Designing a minibinder against a carboxypeptidase regulatory-like domain

The surface covered by the binder combined a patch of largely hydrophobic strands with a long loop rich in acidic residues. It belonged to a carboxypeptidase regulatory-like domain-containing protein from a Planctomycetaceae bacterium, and the binder was a helical protein of 80 residues. All structures and changes in binding described here came from computation, not measurement.

Target sequence: MRTLRFLSLTLLTLSLGGCGGGPNDSVTVAPVSGVVKLDGSPLPDAVITFYPEKGPTGIGMGDSSGAFIVKTNGQKGAPVGKCKVTVVAANQAGEVPEMDGNEAEYAKKTRLNAKYSSPETTDLIIDVTAEGNQNLQLDLDT

Starting binder sequence: SKVEQLAFYIFIQDNKSIFEEKLGDVPEELLLESDESMEALVRRLPPQIQDELRSYLRSSPEQRRRFLRYVRRVRRRRRQ

Predicted starting complex, target first:
Amino acid sequence: MRTLRFLSLTLLTLSLGGCGGGPNDSVTVAPVSGVVKLDGSPLPDAVITFYPEKGPTGIGMGDSSGAFIVKTNGQKGAPVGKCKVTVVAANQAGEVPEMDGNEAEYAKKTRLNAKYSSPETTDLIIDVTAEGNQNLQLDLDT
Amino acid sequence: SKVEQLAFYIFIQDNKSIFEEKLGDVPEELLLESDESMEALVRRLPPQIQDELRSYLRSSPEQRRRFLRYVRRVRRRRRQ
């Protein structure tokens, strides 16, 4: 069966071209990492989301020390430019919302101020530079 | 972990219109927890969000079940 052999080899050869920057080059994202604090203390297990004016969002999962690294579409980095930043803590006793549920109601059950839960209410603005913004410190209030 | 569950929720919400458009007419036969069915669902989406969705669906069987419940709701809303 001649079609099985040459099709497999052709597809493997084409995958080599994916080692570079890909169709979305590094201009659209830059390295972003940092720590989250609430009233001066590390805020563990938060999700930090970067909402640019246009394009995809960046999402970082905070660890137990409050440290996070942002990824956008599976790639390390956040969108370059002005981003509104939201923070939602996952340390509640209740269940995470259903996938089509209301995130703002979940945020009101945490000790974190609910304004941080939505790009329409957050006051966190980060201008992501082309070089990136590593070692950010997000100082939040209750 | 709850932080992964919350991140997945936010990822879905940020791409809600894409999920509703691309998964609203998925045949019932694809709504299984198997790796094959999960990959078939992933491939319906734009390439740029496929890797992130795949990562969430591989993280635990509970994430797969949560996602399938969501897809079933999207399908039901489309048909009504």
């Amino acid at each position: 069966m001649r079609t099985l052999r040459f099709l497999s080899l052709t597809l493997l050869t084409l995958s080599l071209g994916g080692c570079g920057g890909g169709p979305n080059d590094s201009v659209t994202v830059a390295p972003v990492s940092g720590v989250v604090k609430l009233d001066g203390s590390p805020l563990p297990d938060a999700v930090i989301t970067f909402y640019p004016e246009k394009g995809p969002t960046g999402i970082g999962m905070g660890d137990s020390s409050g440290a996070f690294i942002v990824k956008t579409n599976g790639q390390k980095g956040a969108p370059v430019g002005k981003c509104k930043v939201t923070v939602v803590a996952a340390n509640q006793a209740g269940e995470v919302p259903e996938m089509d549920g209301n995130e703002a109601e979940y945020a009101k059950k945490t000790r974190l101020n609910a304004k941080y839960s939505s790009p329409e209410t957050t006051d966190l603005i980060i201008d992501v530079t082309a070089e990136g913004n590593q070692n950010l410190q997000l100082d939040l209030d209750t | 972990s709850k932080v992964e569950q919350l991140a997945f929720y936010i990822f879905i919400q940020d791409n809600k219109s894409i999920f509703e458009e691309k998964l609203g007419d998925v045949p019932e036969e694809l709504l299984l927890e198997s790796d094959e069915s999960m990959e078939a669902l992933v491939r319906r989406l734009p390439p740029q969000i496929q890797d992130e969705l795949r990562s969430y669906l591989r993280s635990s069987p509970e994430q797969r079940r949560r996602f399938l419940r969501y897809v079933r709701r999207v399908r039901r809303r489309r048909r009504q």

At the start, the binder's first helix lay across target Val47, Met61 and Val88 and along the loop around Met99, which its fourth helix also touched. Each candidate was made from, and compared with, the best design so far, called the baseline. Its substitutions, always in the binder, were carried forward only where stated.

1. Glutamate 4 to asparagine and tyrosine 70 to valine were examined together, and predicted binding was diminished. Both side chains became shorter: Asn4 in the first helix only grazed target Met61, and Val70 in the fourth kept target Met99 but no longer reached Asp100. Either loss of packing could have been responsible.

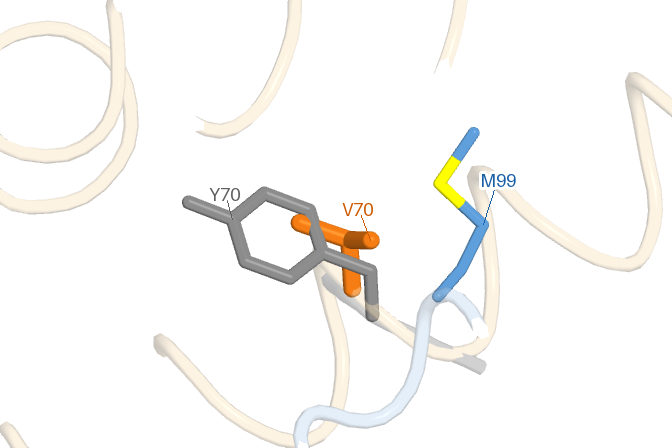
Tyrosine 70 to valine beside target Met99, with the old binder laid onto the new pose, the old side chain gray, the new one orange and the target blue. Here and below, any dashes link polar atoms that lie close in one sampled model; only those that persist from model to model count as bonds in the text.

2. Where tyrosine 9 to arginine and tyrosine 56 to phenylalanine were made, the modelled affinity climbed. Tyr9 had packed along the target's acidic loop; Arg9 hydrogen-bonded to the backbone of target Glu98 and Gly101 and added a salt bridge with Glu103. Position 56, in the third helix, had no steady contact either way. The charge pairing may have helped, though neither substitution was tested alone. This candidate became the baseline.

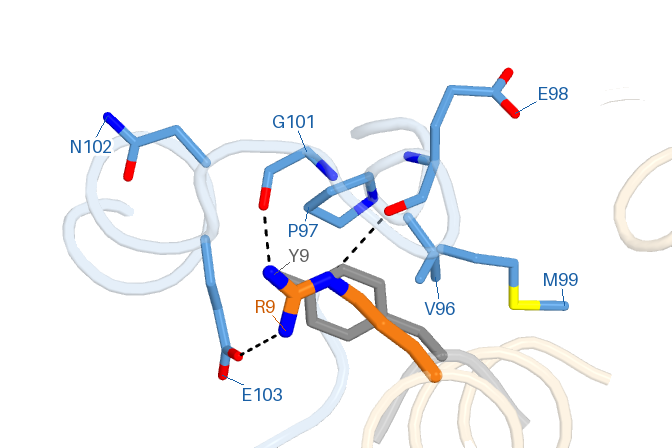
Tyrosine 9 to arginine, with target Val96 to Met99 and Gly101 to Glu103.

3. Given phenylalanine 8 to alanine and aspartate 14 to tyrosine, computed binding dropped. In the first helix, Ala8 gave up most of the ring's packing on target Met99. Tyr14 still lay against target Tyr51 and Thr57, but traded the aspartate's hydrogen bonds to them for one to the Gly55 backbone. New packing by binder Gln63 and Phe67 on target Met99 apparently did not compensate.

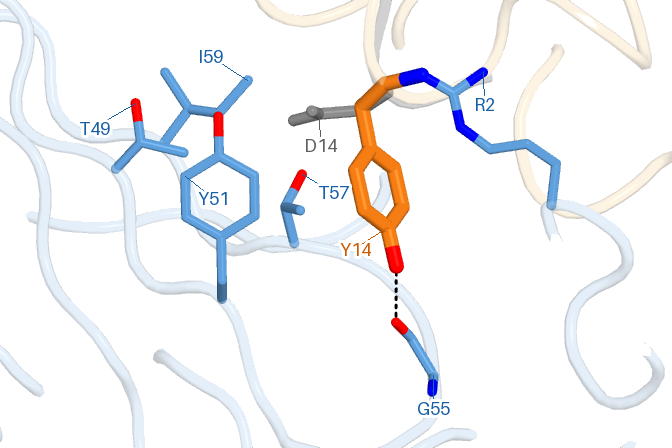
Aspartate 14 to tyrosine, with target Thr49, Tyr51, Gly55, Thr57 and Ile59.

4. Glutamate 52 to arginine and arginine 73 to lysine left predicted binding essentially unaffected. In the third helix, position 52 exchanged a hydrogen bond to the backbone of target Asn73 for bonds to Thr57 and Lys71 and packing on Ile59. Binder Lys73 retained the salt bridge to target Asp100 but lost the one to Glu98. Gains and losses may have cancelled.

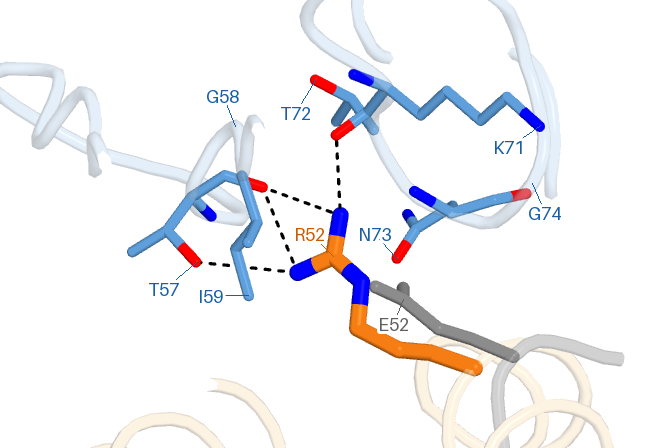
Glutamate 52 to arginine, with target Thr57 to Ile59 and Lys71 to Gly74.

5. With lysine 2 to proline and arginine 9 to tyrosine, the expected affinity slipped. Lys2, at the start of the first helix, had hydrogen-bonded to the backbone of target Asn91, Gln92 and Gly94. Proline has no donor to offer and only brushed that loop. Tyr9 packed broadly but lacked the salt bridge to target Glu103, so the cost could have come from either site.

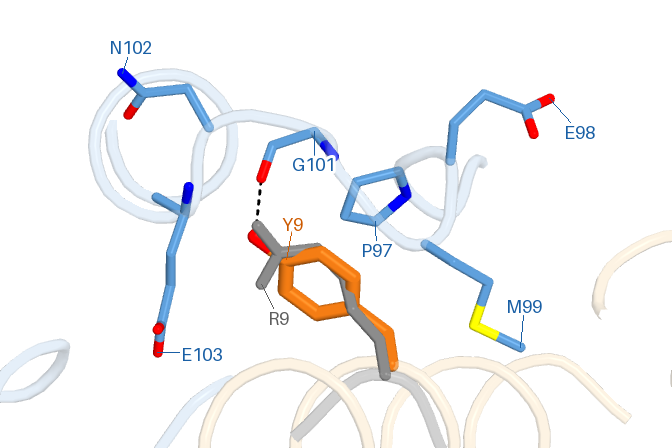
Arginine 9 to tyrosine, with target Pro97 to Met99 and Gly101 to Glu103.

6. Modelled binding fell with glutamine 5 to aspartate and arginine 66 to isoleucine. The shorter Asp5 scarcely touched target Val96, and Ile66 in the fourth helix lost both the hydrogen bond to the target Pro97 backbone and the packing on Met99. Binder Lys2 also lost its bonds to the target backbone, suggesting a looser hold along the loop.

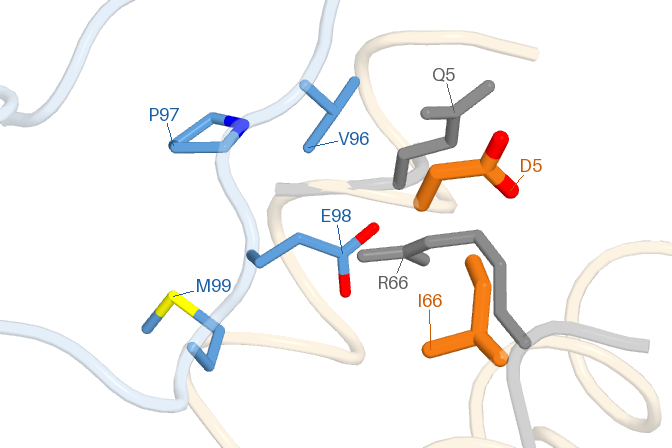
Arginine 66 to isoleucine and glutamine 5 to aspartate, with target Val96 to Met99.

7. Arginine 66 to glutamate and arginine 73 to valine were examined next, and computed binding was about unchanged. Glu66 still packed on target Met99 but made no bond to Pro97, while binder Val73 gave up the salt bridges to target Glu98 and Asp100. These arginines therefore seemed dispensable, perhaps because binder Leu6 and Arg9 picked up contacts nearby.

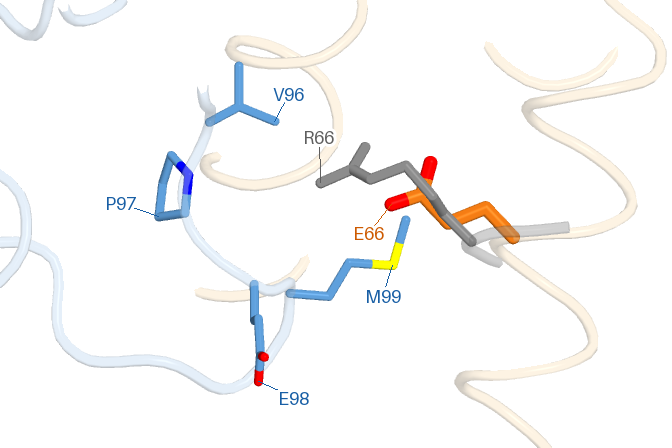
Arginine 66 to glutamate, with target Val96 to Met99.

8. Where lysine 2 to tyrosine and valine 3 to leucine were made, predicted affinity plunged. Lys2 had bonded to the target loop around Gln92, and Val3 had packed on target Asp45 and Met61. The candidate could not be placed reliably on the target, so its contacts could not explain the result.

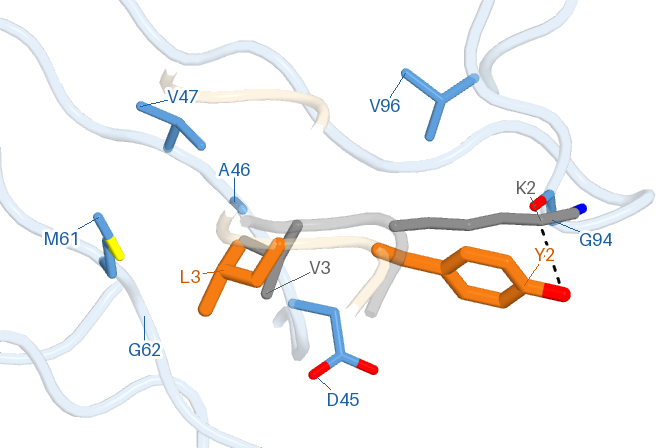
Lysine 2 to tyrosine and valine 3 to leucine, with target Asp45 to Val47, Met61, Gly94 and Val96.

9. Given glutamine 5 to methionine alone, modelled binding dropped. Both side chains packed on target Val96, and the contacts offered no explanation. A more hydrophobic residue beside a hydrophobic partner was no guarantee of improvement.

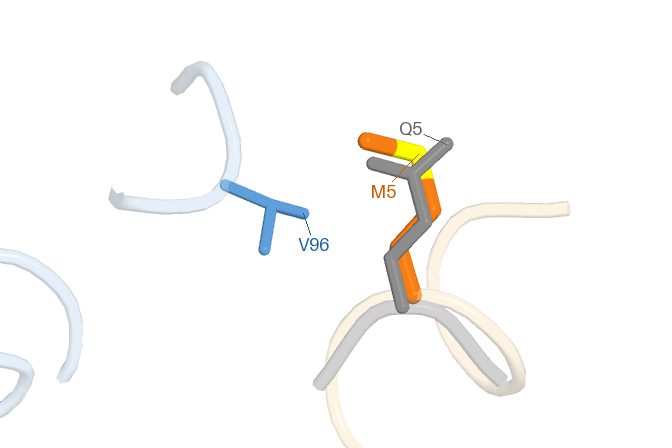
Glutamine 5 to methionine, with target Val96.

10. Glutamine 48 to glutamate and serine 55 to aspartate enhanced predicted binding. Position 48, in the loop before the third helix, went from packing on target Asn24 and Asn73 to a backbone hydrogen bond with Asn73, and binder Asp51 gained a similar bond. Ser55 had made no steady contact, whereas Asp55 formed a salt bridge with target Lys71. Together they plausibly secured another patch of the surface, and this candidate became the baseline.

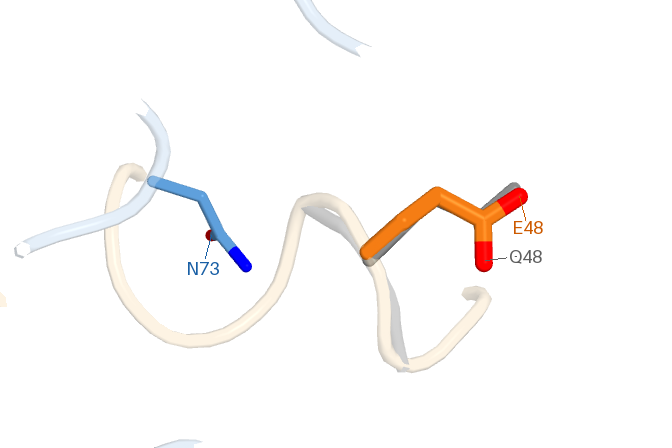
Glutamine 48 to glutamate beside target Asn73, with the old binder laid onto the new pose.

11. With lysine 2 to leucine and isoleucine 10 to methionine, computed affinity fell steeply. Leu2 packed on target Gly94 and Val96, but the hydrogen bonds to the Gln92 and Gly94 backbone were gone. Met10, in the first helix, kept target Val88 and lost Val47. Both the polar anchor and the hydrophobic fit may have suffered.

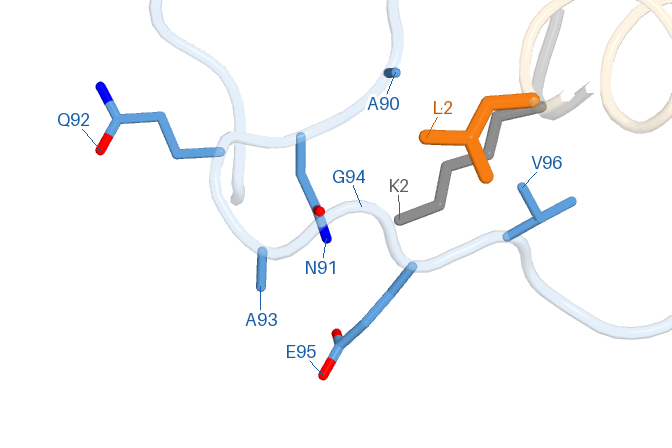
Lysine 2 to leucine, with target Ala90 to Val96.

12. Expected binding dropped with glutamine 13 to histidine and isoleucine 49 to glutamate. His13 kept the hydrogen bond to the target Met99 backbone and added packing there, while loop position 49 remained at the fringe of target Asn73. These contacts did not explain the decline, although binder Lys2, Leu6 and Arg9 each lost some packing.

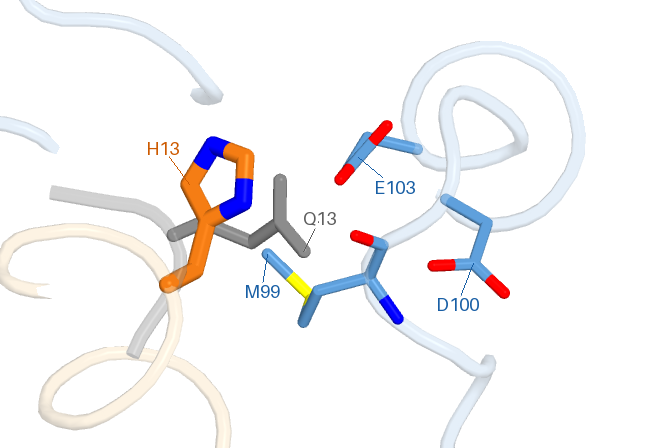
Glutamine 13 to histidine, with target Met99, Asp100 and Glu103.

13. Glutamate 4 to aspartate was examined alone, and predicted binding was greatly diminished. The charge was unchanged, but a side chain one methylene shorter hardly reached target Met61. Binder Arg9, Ile10 and Glu48 also lost contacts. Since asparagine had likewise fallen short of target Met61, length appeared to matter here.

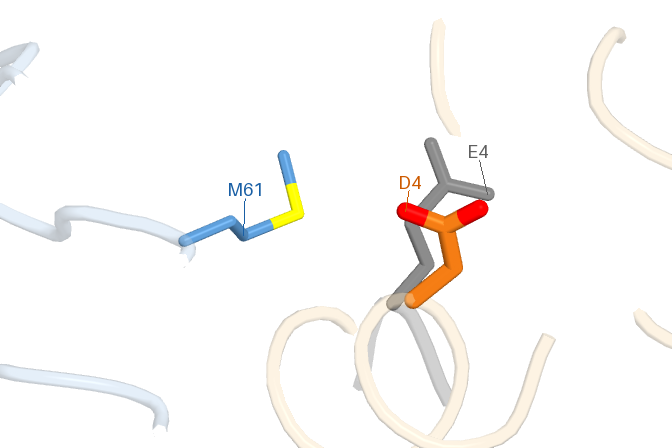
Glutamate 4 to aspartate, with target Met61.

14. Where valine 3 to proline and serine 60 to phenylalanine were made, modelled affinity slipped. Pro3 kept target Asp45 but exchanged Met61 for Ala90, and binder Arg9 lost its bond to the target Met99 backbone. Loop position 60 made no steady contact with either side chain. Lost packing on target Met61 was a plausible, though unisolated, cause.

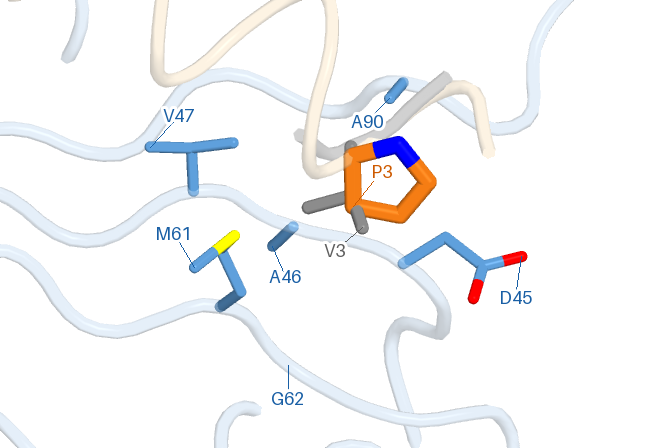
Valine 3 to proline, with target Asp45 to Val47, Met61 and Ala90.

15. Given lysine 2 to tyrosine and glutamine 13 to lysine, computed binding dropped sharply. Tyr2 rested on target Gly94 and Val96 without the lysine's hydrogen bonds. Lys13 lost the bond to the target Met99 backbone and only skimmed Glu103. The loss of backbone recognition at both ends of that loop probably contributed.

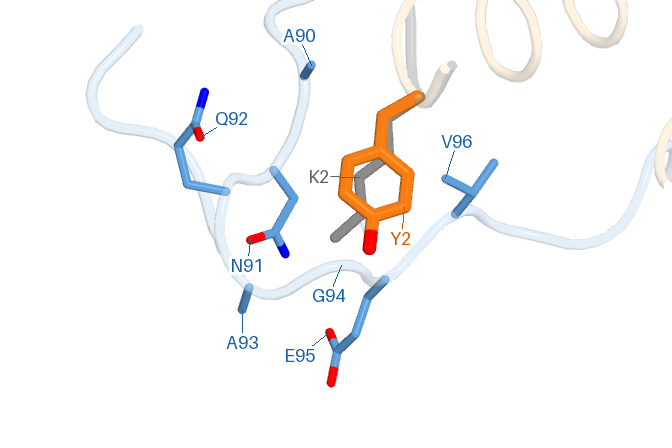
Lysine 2 to tyrosine, with target Ala90 to Val96.

16. Glutamate 52 to threonine, on its own, enhanced predicted binding. Thr52 kept the hydrogen bond from its own backbone to target Asn73 and added one to that residue's backbone. Binder Gln50 also bonded to target Asn73, binder Glu48 packed on target Pro56, and binder Phe11 met target Ile59. The small hydroxyl side chain may have let this region settle closer. This candidate became the baseline.

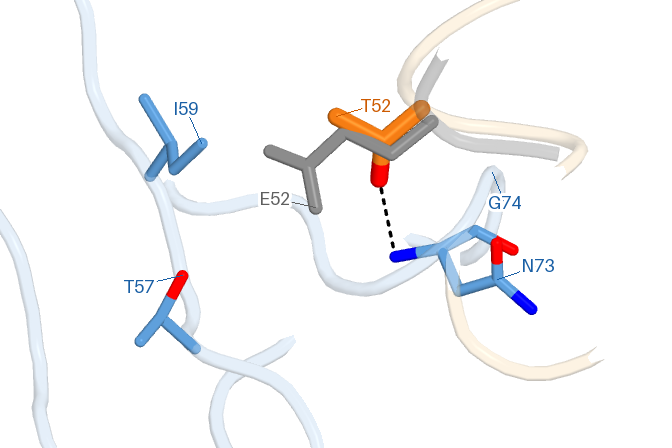
Glutamate 52 to threonine, with target Thr57, Ile59, Asn73 and Gly74.

17. With glutamine 5 to methionine and aspartate 51 to leucine, the expected affinity was preserved. Met5 again packed on target Val96. Leu51 retained its backbone bond and packing with target Asn73 and extended to Gly74. That extra packing might have offset the cost seen earlier for methionine, although the baseline had also changed.

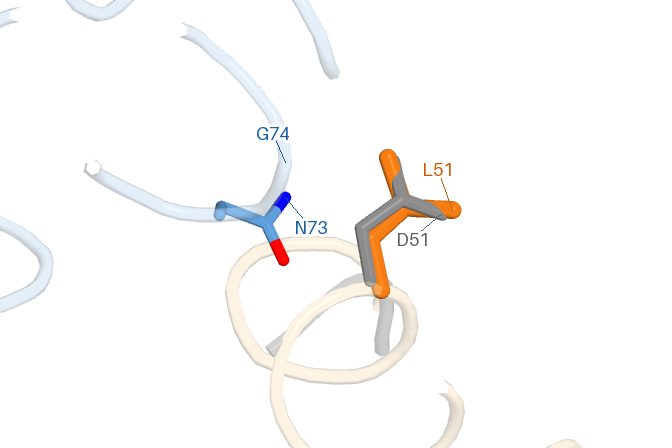
Aspartate 51 to leucine, with target Asn73 and Gly74.

18. Modelled binding stayed level given arginine 9 to tyrosine and glutamate 48 to aspartate. Tyr9 lost the salt bridge to target Glu103 but packed along the loop and bonded to the Gly101 and Glu103 backbone. Asp48 kept the glutamate's contacts with target Pro56 and Asn73. The salt bridge thus seemed inessential in this setting.

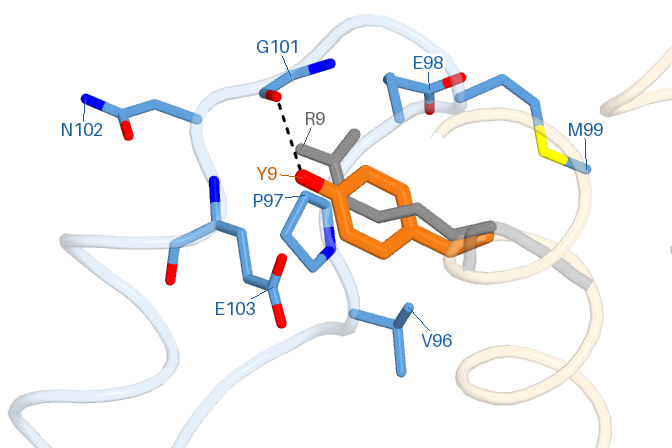
Arginine 9 to tyrosine, with target Pro97 to Met99 and Gly101 to Glu103.

19. Isoleucine 49 to leucine was examined, and predicted binding was practically unaffected. Both isomers made only marginal contact with target Asn73, which probably left little to gain or lose, although binder Gln50 lost its backbone bond to that residue.

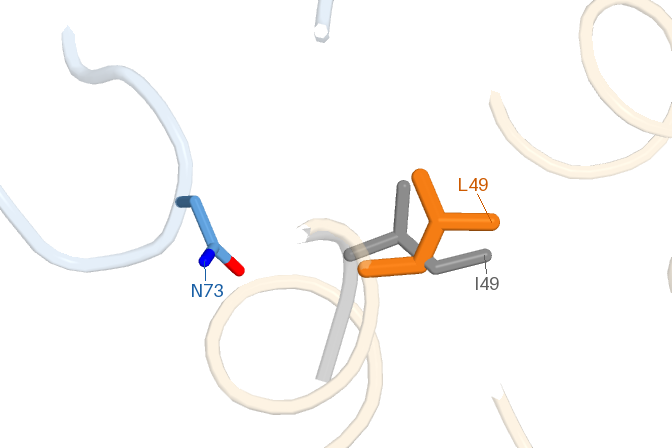
Isoleucine 49 to leucine, with target Asn73.

The best design was candidate 16, predicted to bind far better than the start and with a confidently modelled interface. It carried tyrosine 9 to arginine, glutamine 48 to glutamate, glutamate 52 to threonine, serine 55 to aspartate and tyrosine 56 to phenylalanine.

Final binder sequence: SKVEQLAFRIFIQDNKSIFEEKLGDVPEELLLESDESMEALVRRLPPEIQDTLRDFLRSSPEQRRRFLRYVRRVRRRRRQ

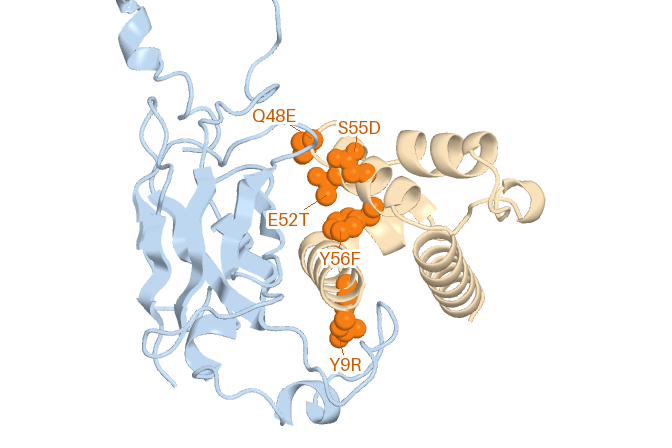
The whole final complex, with the target pale blue, the binder pale orange and side chains that differ from the start as orange spheres.

The predictions favored a first helix that kept its original fit: binder Val3 and a full-length Glu4 against target Met61, Leu6 and Ile10 on target Val47 and Val88, and Phe8 on target Met99. They also favored hydrogen-bonding side chains, with binder Lys2 and Gln13 facing the backbone of the target's long loop and Asp14 facing target Tyr51. Binder position 9 accepted arginine or, in one setting, tyrosine, both long enough to pack and bond along that loop. Around target Lys71 and Asn73, the preference was for a small hydroxyl residue at binder position 52 and acidic residues at 48 and 55, the latter pair introduced together. Binder positions 66 and 73 appeared more tolerant. The predictions argued most strongly against shortening binder Glu4 and against replacing Lys2, which fared badly every time, although always alongside another substitution.